# Stepwise mutation of a nanobody against the methyltransferase UbiE

Target, ubiquinone/menaquinone biosynthesis C-methyltransferase UbiE: MTDITTENYADVNARAIDGWNARGWEWGTPLSHEEYLEARQGEWRMLLTPTKPVPPEWYPSDLSGLRVLGLACGGGQQMPIFAALGARCTVFDYTPSQLESERMVAEREGYEIEIVRGDMSKPLPFADGEFDLVFHPVSNCYIEEVKPLWRECHRILRPGGRLLAGLDNGFGYAFDDAEERAVCSLPFNPLKNPNHMAALDPVEDGIQFSHTLEEQIRGQLQAGFRLVDCYEDTYGEGRLHDLNIPTFWATYAVKAG

Starting nanobody: QVQLQESGGGLVQPGSSLRLSCAASGFSFEYYSMHWVRQAPGKGPEWVSIIGPDGDDTNYATSVKGRFSISRDNPSKTLYLQMNSLRPEDSAVYYCARVRRRGPFGEGGSDSHSYRGQGTQVTVSS

Backbone model:
């Protein structure tokens, strides 16, 4: 394998995620036709983090016509729900199989969606103020720098627009595979710390990074967002979950008007 | 250190039964879902079955549903796969697996390539 660098880790991650989809495709299947129909009848939930649904009050009361960006949100699971509720959807993701799932569901259900392949570690290919809502489930652990992303999310949202983000809080990266001993320093960065790279299998895990509260939440505030609400989440099972140790945050932030 | 060791494979005739075991150590087994995955020569891994931490929430690949049964014994930290009505297409190396925490959230499922042992060979041949 070629040395993994700031310039090529996104390709490593896309290959890892394609591999996961290929091996677990029938398990991580996109939203079913039945689930899509339930969403059209008002029975739906969406996830930013592994176990807790996003509170309904985080969304505008009427999603019809709302311009929604699914940021690193491919896979055909969340964006079809926005489409079922009448939103004007764009999905942005780097992994080809994630985008193919979005295309497949859209063709199956007959809604329109703009599918954009791109690397969220780089400037986003959208105009200022293009969106009313950015939906960003936990995924920025796959990019090295998150502060530029928050500035881009701020730029592409209209004044008063919403950023709904799921965040890995970094804590789980400190632990060994048994989740019983702290063995890695934080922040976790395999491009800068050989011990962190040794803790990953790049083919199976991709290249992952932890980000501090200052990088994630302070980064959103410094980009110009106002934090409205938040919650914590766990992995849903395992040692850390059993101890109720949060490993994720979710944030609802608004671009000040 | 997470360790998994499979056993119980062998050479059998079609229609036979086998029971696979997986001994787990180095983690608190009772807090994690466990999986069986198999790999035939020249093919990619195939997910077979899952069982939840407390022994509930079982599911199976369509190719094995009705013939295979997954179970676990948490006090002994052991996972089992009862394989009935075996067919030549069931021939593979079988691995037990625990999901790694390095997978992305939001894709709707666990990473199918996880911590696993050395595997146990099952060969179904007339």
């Amino acid at each position: 394998m070629t040395d993994i660098t700031t310039e090529n880790y996104a390709d490593v991650n896309a290959r890892a995620i394609d591999g996961w989809n290929a091996r677990g495709w029938e398990w991580g299947t996109p939203l079913s036709h039945e689930e899509y129909l339930e969403a059209r009848q008002g029975e739906w939930r969406m996830l930013l983090t592994p176990t807790k649904p996003v509170p309904p009050e985080w969304y505008p009361s009427d999603l019809s016509g709302l311009r929604v960006l699914g940021l690193a949100c491919g896979g055909g699971q969340q964006m079809p729900i926005f489409a079922a509720l009448g939103a004007r959807c764009t999905v942005f993701d780097y992994t080809p199989s994630q985008l193919e799932s979005e295309r497949m569901v859209a063709e199956r259900e007959g809604y329109e969606i703009e599918i954009v392949r791109g690397d969220m570690s780089k400037p986003l290919p959208f105009a200022d103020g293009e969106f009313d809502l950015v939906f960003h489930p936990v995924s920025n652990c796959y990019i090295e720098e998150v502060k530029p992303l928050w500035r881009e999310c701020h730029r592409i949202l209209r004044p008063g627009g919403r950023l709904l983000a799921g965040l890995d809080n970094g804590f789980g990266y400190a632990f060994d595979d048994a989740e019983e001993r702290a063995v890695c320093s934080l922040p976790f960065n395999p491009l800068k710390n050989p011990n962190h790279m040794a803790a990953l299998d790049p083919v199976e895990d991709g290249i992952q990074f932890s980000h501090t509260l200052e990088e994630q939440i302070r980064g959103q505030l410094q980009a110009g967002f106002r934090l409205v609400d938040c919650y914590e989440d766990t992995y849903g099972e395992g040692r850390l979950h059993d101890l109720n140790i949060p490993t994720f945050w979710a944030t609802y932030a608004v671009k000040a008007g | 250190q997470v360790q998994l060791q499979e056993s119980g494979g062998g050479l059998v005739q079609p229609g036979s039964s086998l029971r696979l075991s997986c001994a787990a150590s180095g983690f608190s087994f009772e807090y994690y879902s466990m999986h069986w995955v198999r790999q035939a020569p020249g093919k990619g891994p195939e997910w077979v079955s899952i069982i939840g931490p407390d022994g509930d929430d079982t599911n199976y690949a369509t190719s094995v549903k009705g013939r295979f049964s997954i179970s676990r014994d948490n006090p002994s930290k052991t996972l089992y796969l009862q394989m009935n009505s075996l067919r030549p297409e069931d021939s593979a190396v079988y691995y037990c697996a625990r999901v790694r925490r390095r997978g992305p959230f939001g894709e709707g499922g666990s990473d199918s390539h996880s911590y696993r042992g050395q595997g146990t060979q099952v060969t179904v041949s007339s």

The site on UbiE mixes acidic residues, including Asp177, Glu179, Asp205, Glu237 and Asp242, with aromatic and aliphatic ones such as Tyr142, Tyr173 and Leu200. The nanobody's CDR1 lies against target residues 178–180 and 237–242, while its long CDR3 reaches across the less polar surface. Numbering is sequential along each chain and follows no antibody scheme.

All structures are computed, and every verdict on binding is a prediction from the modeled interface rather than a measurement. Each step mutates the incumbent, the best design so far.

## Step 1: Tyr31→Leu, Tyr32→Thr, Glu107→His

Tyr31→Leu and Tyr32→Thr in CDR1, with Glu107→His in CDR3, are predicted to be strongly deleterious. In the incumbent, both tyrosines rest on UbiE Gly238, and they hydrogen-bond to target Asp242 and Glu179, respectively; Glu107 only grazes the surface. The variant cannot be placed reliably. Loss of the tyrosines is a plausible cause, though no mutation is isolated.

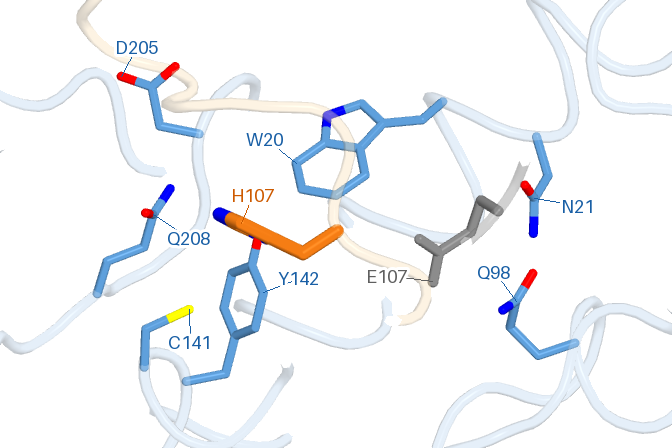
Glu107→His overlaid on the incumbent's pose near UbiE Trp20, Tyr142 and Asp205, with the old side chain gray, the new one orange and target residues blue. Throughout, dashed lines are the polar contacts of just the one model drawn; some don't hold up in repeat predictions, and the text doesn't count them.

## Step 2: Arg102→Phe, Gly106→Arg

The CDR3 pair Arg102→Phe and Gly106→Arg is predicted to be strongly deleterious. Arg102 lies against UbiE Tyr173 and Leu200, its backbone bonded to target Gln208, whereas Gly106 has no lasting contact. No dependable binding mode emerges for the variant, so its contacts offer no explanation.

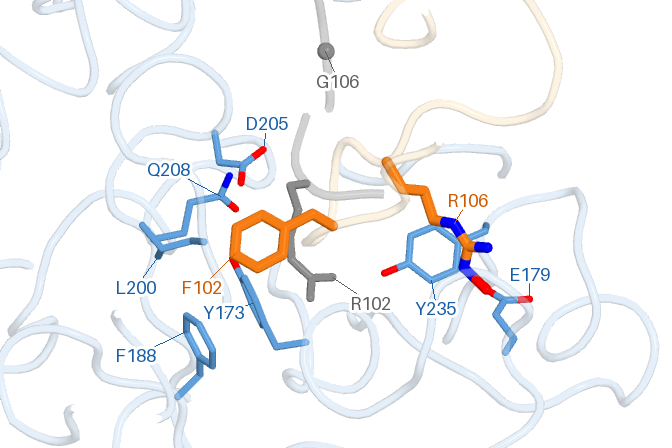
Arg102→Phe and Gly106→Arg, shown with UbiE Tyr173, Phe188, Leu200 and Gln208.

## Step 3: Tyr32→Trp, Arg102→Phe, Asp111→Gly

Combining Tyr32→Trp, Arg102→Phe and Asp111→Gly is predicted to be deleterious. Trp32 still covers UbiE Glu179 and Gly238, and Phe102 still meets target Tyr173 and Leu200, but both positions lose their hydrogen bonds. Gly111 removes a CDR3 negative charge beside target Glu204. The nanobody shifts, and the salt bridges from Arg100 and Arg101 to UbiE Asp205 and Glu237 break, which may outweigh new hydrogen bonds from binder Ser112 and His113.

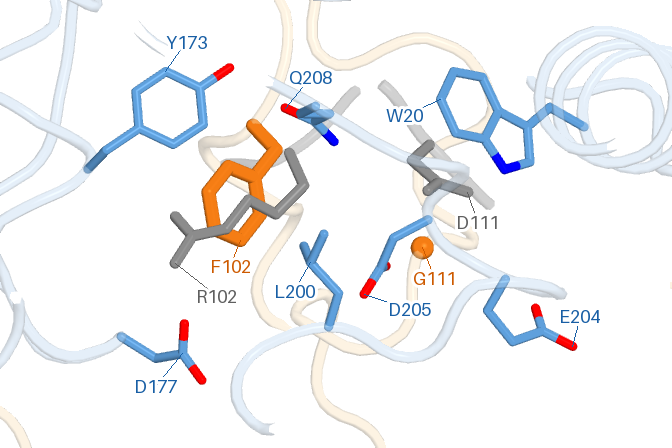
Arg102→Phe and Asp111→Gly, with UbiE Tyr173, Leu200, Glu204 and Asp205.

## Step 4: Pro104→Ile, Asp111→Gly

Together, Pro104→Ile and Asp111→Gly in CDR3 are predicted to be neutral, and the starting design remains the incumbent. The pose shifts, with residue 104 moving from UbiE Tyr142 to Pro50 and Val138, apparently an even trade of nonpolar contacts. Removing the like charge near target Glu204 brings no net advantage in this pairing.

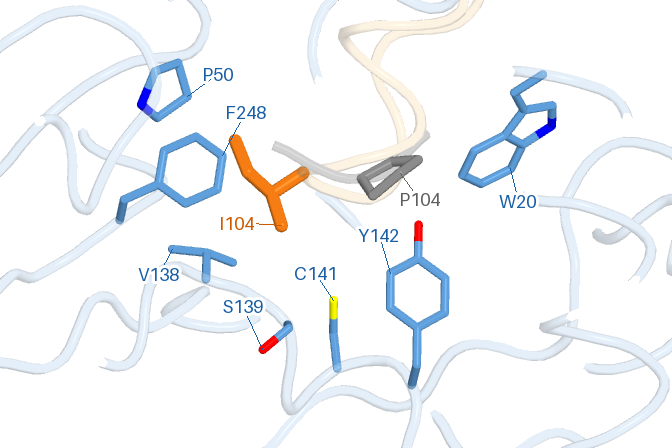
Pro104→Ile among UbiE Pro50, Val138 and Tyr142.

## Step 5: Ser28→Asn, Tyr32→Asn, Pro104→Val

For Ser28→Asn, Tyr32→Asn and Pro104→Val, the predicted effect is strongly deleterious. Beforehand, Ser28 in CDR1 hydrogen-bonds to UbiE Glu180, Tyr32 bonds to target Ala178, Glu179 and Arg239, and Pro104 touches target Tyr142. Afterward, the nanobody's position is uncertain. Asparagine may be too short to replace Tyr32, although the other mutations could contribute.

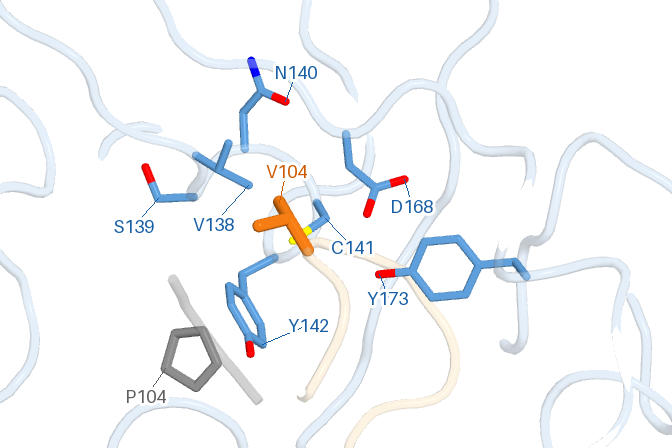
Pro104→Val superimposed on the incumbent's pose, beside UbiE Val138, Cys141 and Tyr142.

## Step 6: Phe27→Tyr, Tyr31→Leu, Phe105→Ile

Phe27→Tyr, Tyr31→Leu and Phe105→Ile are jointly predicted to be strongly deleterious. Three aromatic contacts are altered at once: Phe27 in CDR1 with UbiE Ala178, Tyr31 with target Gly238, Arg239 and Asp242, and Phe105 in CDR3 with target residues 48–50. As with the earlier Leu31 variant, no convincing complex results, which casts suspicion on leucine without isolating it.

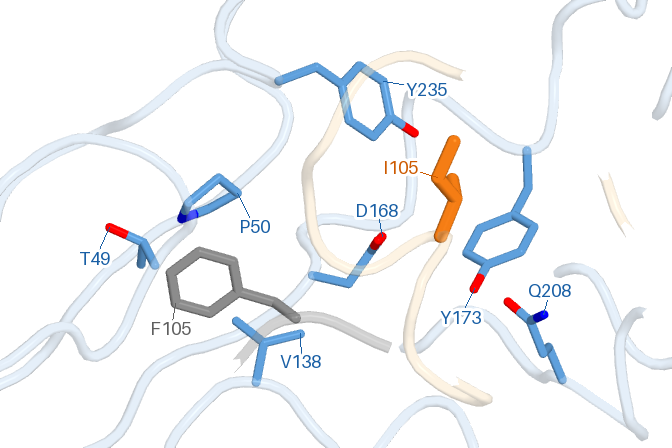
Phe105→Ile laid over the incumbent's pose, near UbiE Thr49, Pro50 and Val138.

## Step 7: Arg100→Ser, Glu107→Gly

Shortening two CDR3 side chains through Arg100→Ser and Glu107→Gly is predicted to be strongly deleterious. Arg100 forms a salt bridge with UbiE Asp205, while Glu107 merely brushes target Gly28 and Gln77. The variant has no well-defined placement. Serine cannot supply the salt bridge, and an extra glycine may also loosen the loop.

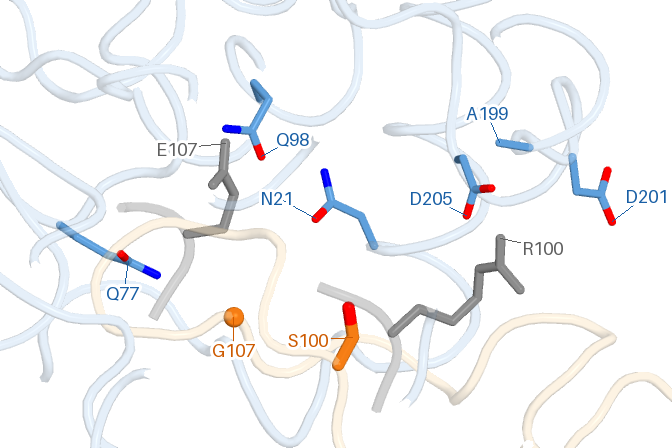
Arg100→Ser and Glu107→Gly overlaid on the incumbent's pose, with UbiE Gln77, Ala199 and Asp205.

## Step 8: Tyr31→Ser, Ser112→His

Tyr31→Ser in CDR1 with Ser112→His in CDR3 is predicted to be beneficial, and this variant becomes the incumbent. Ser31 keeps both the backbone hydrogen bond to UbiE Gly238 and the bond to target Asp242, suggesting that a small hydroxyl residue suffices here. His112 rests on target Arg23, as the serine does in the parent. Elsewhere, binder Pro104 gains contact with UbiE Phe248, and binder Ser28 loses a bond to UbiE Glu180. Neither mutation can be credited alone.

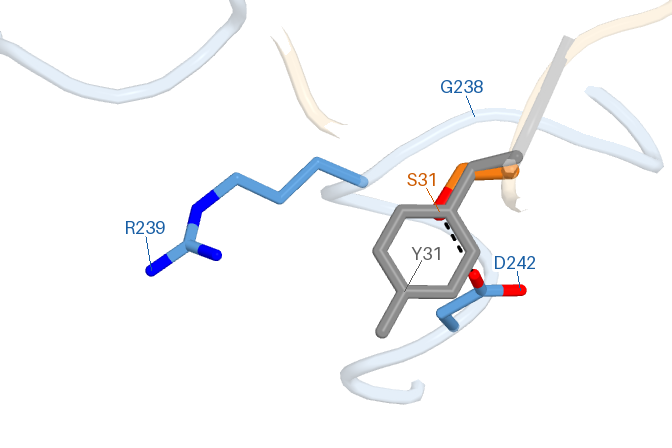
Tyr31→Ser beside UbiE Gly238, Arg239 and Asp242.

## Step 9: Tyr32→Trp, Arg101→Lys

The prediction for Tyr32→Trp with Arg101→Lys is neutral, so the pair is not adopted. Trp32 gives up the tyrosine's hydrogen bonds but lies against UbiE Glu179, Glu237 and Gly238. Lys101 in CDR3 preserves the arginine's contact with target Tyr235. Binder Ser28 regains its bonding to UbiE Glu180, perhaps offsetting packing lost at binder Val2, Pro53 and Arg102.

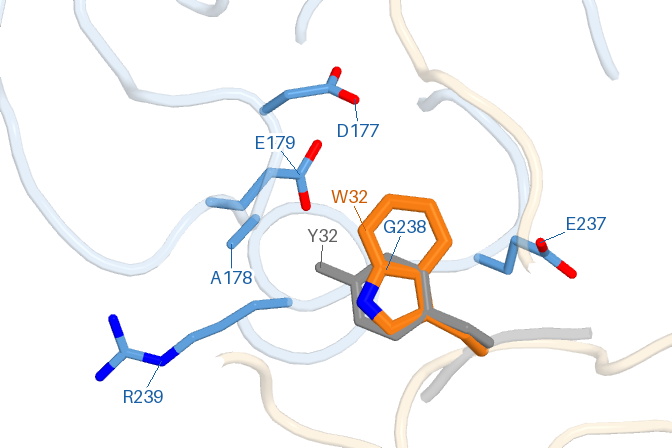
Tyr32→Trp with UbiE Glu179, Glu237 and Gly238.

## Step 10: Ser31→Asn, Ser33→Thr, Gly103→Asp

Introducing Ser31→Asn, Ser33→Thr and Gly103→Asp is predicted to be strongly deleterious. All three original residues are small and hydrogen-bonded: Ser31 to UbiE Gly238 and Asp242, Ser33 to target Glu237, and the Gly103 backbone in CDR3 to target Gln208. The variant finds no reliable pose. Added bulk may crowd these contacts, and aspartate brings negative charge to an already acidic site.

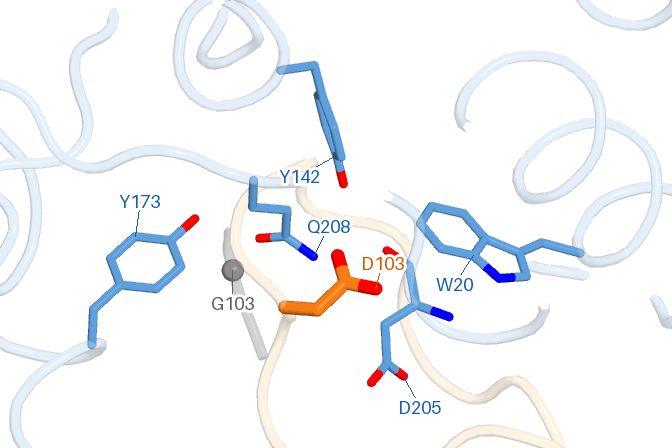
Gly103→Asp superimposed on the incumbent's pose, near UbiE Tyr173, Asp205 and Gln208.

## Step 11: Tyr32→Asn, Arg98→Gln, Pro104→His

As a set, Tyr32→Asn, Arg98→Gln and Pro104→His are predicted to be strongly deleterious. They replace the ring on UbiE Glu179 and Gly238, the CDR3 arginine bonded to the backbone of target Asp177, and the proline nestled against target Val138, Cys141 and Phe248. The new arrangement is too uncertain to read, but weaker packing in both loops is a reasonable inference.

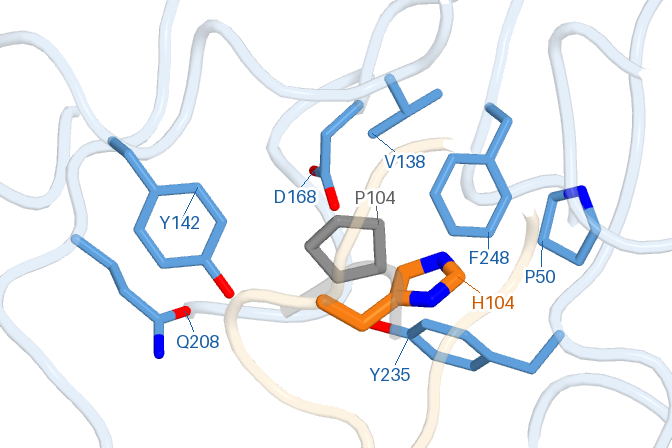
Pro104→His amid UbiE Val138, Tyr142 and Phe248.

## Step 12: Ser31→Tyr, Arg98→Tyr, Gly106→Ile

The reversion Ser31→Tyr, joined by Arg98→Tyr and Gly106→Ile, is predicted to be strongly deleterious. Tyr31 touches UbiE Asp242 without the serine's hydrogen bond, Tyr98 retains the bond to target Asp177, and Ile106 adds packing against target Thr49, Pro50 and Pro137. However, the nanobody moves and its Arg100 loses the salt bridge to UbiE Asp205. The added nonpolar contact seemingly cannot repay these polar losses.

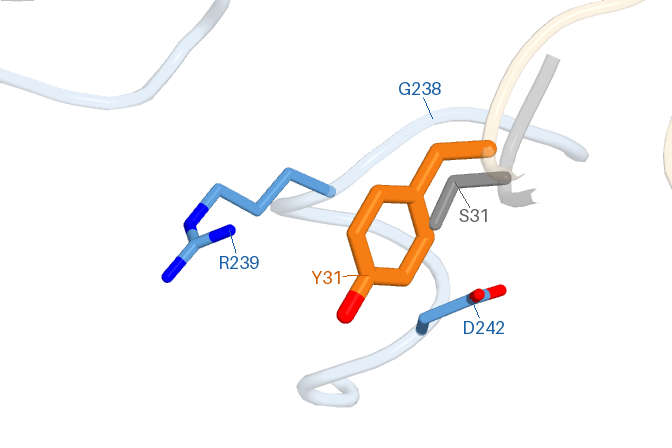
Ser31→Tyr next to UbiE Gly238, Arg239 and Asp242.

## Step 13: Pro104→Ile, Gly106→Arg

Pairing Pro104→Ile with Gly106→Arg is predicted to be deleterious. Residue 104 leaves UbiE Val138, Cys141 and Phe248, and its backbone bonds to target Gln208 in place of binder Arg102 and Gly103. Position 106 stays marginal, skimming target Trp27 instead of Trp25. The loop appears to sacrifice packing without finding a partner for the new charge.

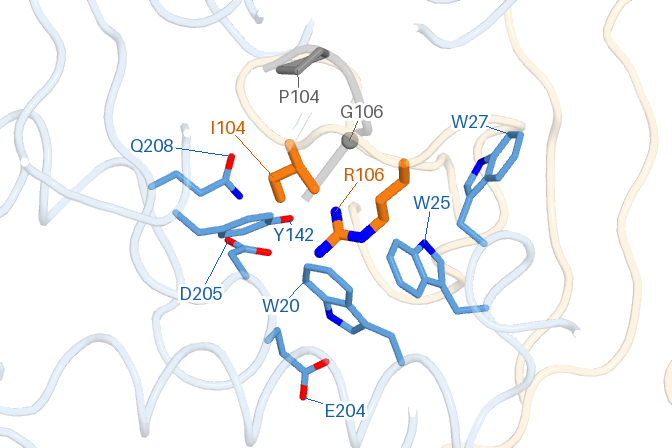
Pro104→Ile and Gly106→Arg near UbiE Trp25, Trp27 and Gln208, with the incumbent overlaid on the variant's pose.

## Step 14: Ser31→Tyr, Glu107→Arg, Gly108→Leu

With Ser31→Tyr, Glu107→Arg and Gly108→Leu, the effect is predicted to be deleterious. Tyr31 again lacks the hydrogen bond to UbiE Asp242. Arg107 removes a like charge near target Asp205, but forfeits the glutamate's contact with target Trp20 and finds no stable substitute. Leu108, like the CDR3 glycine it replaces, hardly reaches UbiE. The larger side chains seem to add too little to cover these losses.

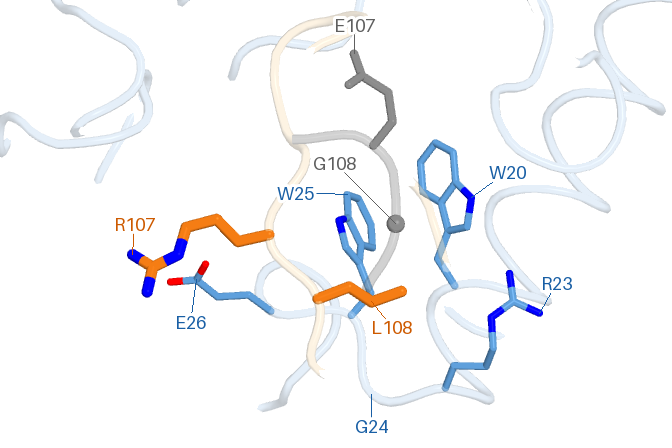
Glu107→Arg and Gly108→Leu near UbiE Trp20, Trp25 and Glu26, with the incumbent laid over the variant's pose.

## Step 15: Arg98→Leu, Pro104→Glu, Gly108→Tyr

Three CDR3 mutations, Arg98→Leu, Pro104→Glu and Gly108→Tyr, are predicted to be neutral overall and are not kept. Leu98 loses the bond to UbiE Asp177, Glu104 leaves the proline's patch for target Trp20 and Tyr142, and Tyr108 only grazes target Glu26. In the shifted pose, binder Ser28, Arg100 and Arg102 gain contacts with UbiE Glu180, Asp177 and Phe175, respectively, which may compensate.

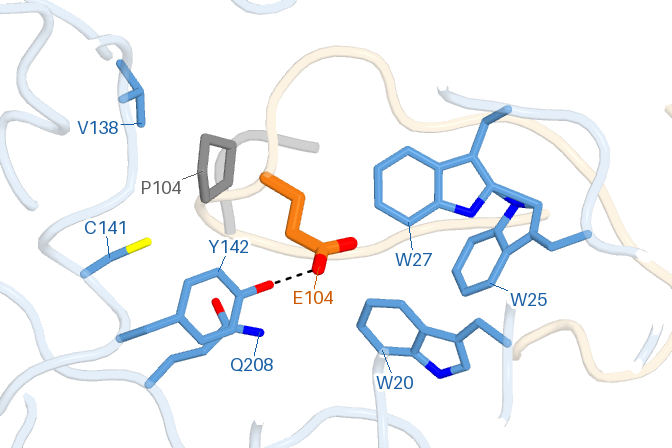
Pro104→Glu with UbiE Trp20, Val138 and Tyr142.

## Step 16: Arg101→Lys, Arg102→Phe, Gly106→Arg

Arg101→Lys, Arg102→Phe and Gly106→Arg are together predicted to be beneficial, and all three pass into the incumbent. Lys101 keeps contact with UbiE Tyr235 and adds a salt bridge to target Glu237. Phe102 surrenders the arginine's salt bridge to target Asp177 but settles among UbiE Tyr173, Phe188, Leu200 and Gln208, a largely hydrophobic setting suited to a ring. Where glycine makes almost no contact, Arg106 pairs with target Glu26, lies against target Trp27 and Pro50, and bonds to the latter's backbone.

Two of these mutations form the strongly deleterious pair of step 2. Their value therefore appears to depend on Lys101, on the Ser31/His112 background, or on both.

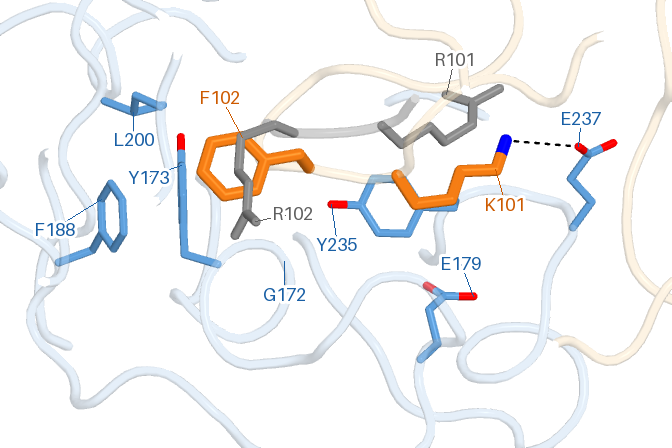
Arg101→Lys and Arg102→Phe among UbiE Tyr173, Phe188, Leu200, Tyr235 and Glu237.

## Step 17: Tyr32→Lys, Gly103→Asp, Pro104→Trp

The combination of Tyr32→Lys, Gly103→Asp and Pro104→Trp is predicted to be strongly deleterious. In the incumbent, Tyr32 bonds to UbiE Glu179 and Arg239, the Gly103 backbone bonds to target Gly172 and Tyr235, and Pro104 meets target Cys141 and Tyr142. The variant yields no trustworthy complex, possibly because it removes the CDR1 ring while enlarging a closely fitted stretch of CDR3.

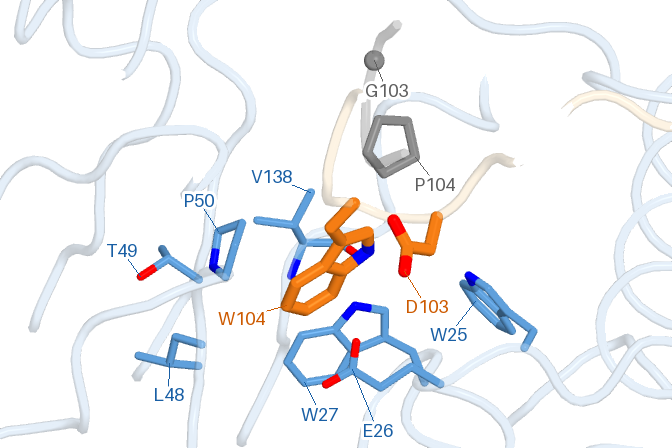
Gly103→Asp and Pro104→Trp overlaid on the incumbent's pose, with UbiE Trp27, Pro50 and Val138.

## Final design: Tyr31→Ser, Arg101→Lys, Arg102→Phe, Gly106→Arg, Ser112→His

The best design carries the mutations of steps 8 and 16. It is predicted to bind far better than the starting nanobody, with moderate confidence in the modeled interface.

Final sequence: QVQLQESGGGLVQPGSSLRLSCAASGFSFESYSMHWVRQAPGKGPEWVSIIGPDGDDTNYATSVKGRFSISRDNPSKTLYLQMNSLRPEDSAVYYCARVRKFGPFREGGSDHHSYRGQGTQVTVSS

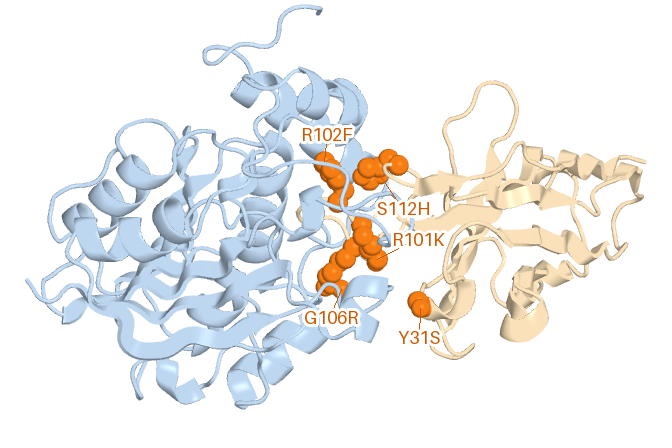
The whole final complex, with UbiE pale blue, the nanobody pale orange and the side chains that differ from the start as orange spheres.

## What the predictions favor against UbiE

In CDR1, the predictions favor small hydroxyl residues at 31 and 33, bonded to UbiE Asp242 and Glu237, flanking an aromatic residue at 32. Tyrosine there supplies both packing and hydrogen bonds, while tryptophan is tolerated in one combination.

In CDR3, they favor positive charges that reach specific partners: Arg100, Lys101 and Arg106 pair with UbiE Asp205, Glu237 and Glu26, respectively. Between them, Phe102 occupies the target's Tyr173/Phe188/Leu200 patch, Gly103 allows close backbone bonding, and Pro104 fits against target Cys141 and Tyr142. Phe102 and Arg106 are favored only alongside the other retained mutations. Binder Phe105, His112 and His113 gather around UbiE Trp20, while binder Arg98 and Tyr115 bond to UbiE Asp177.

The changes to avoid, each inferred from combined mutations, are a nonaromatic residue at 32, leucine at 31, aspartate at 103, and anything that breaks the salt bridge between binder Arg100 and UbiE Asp205.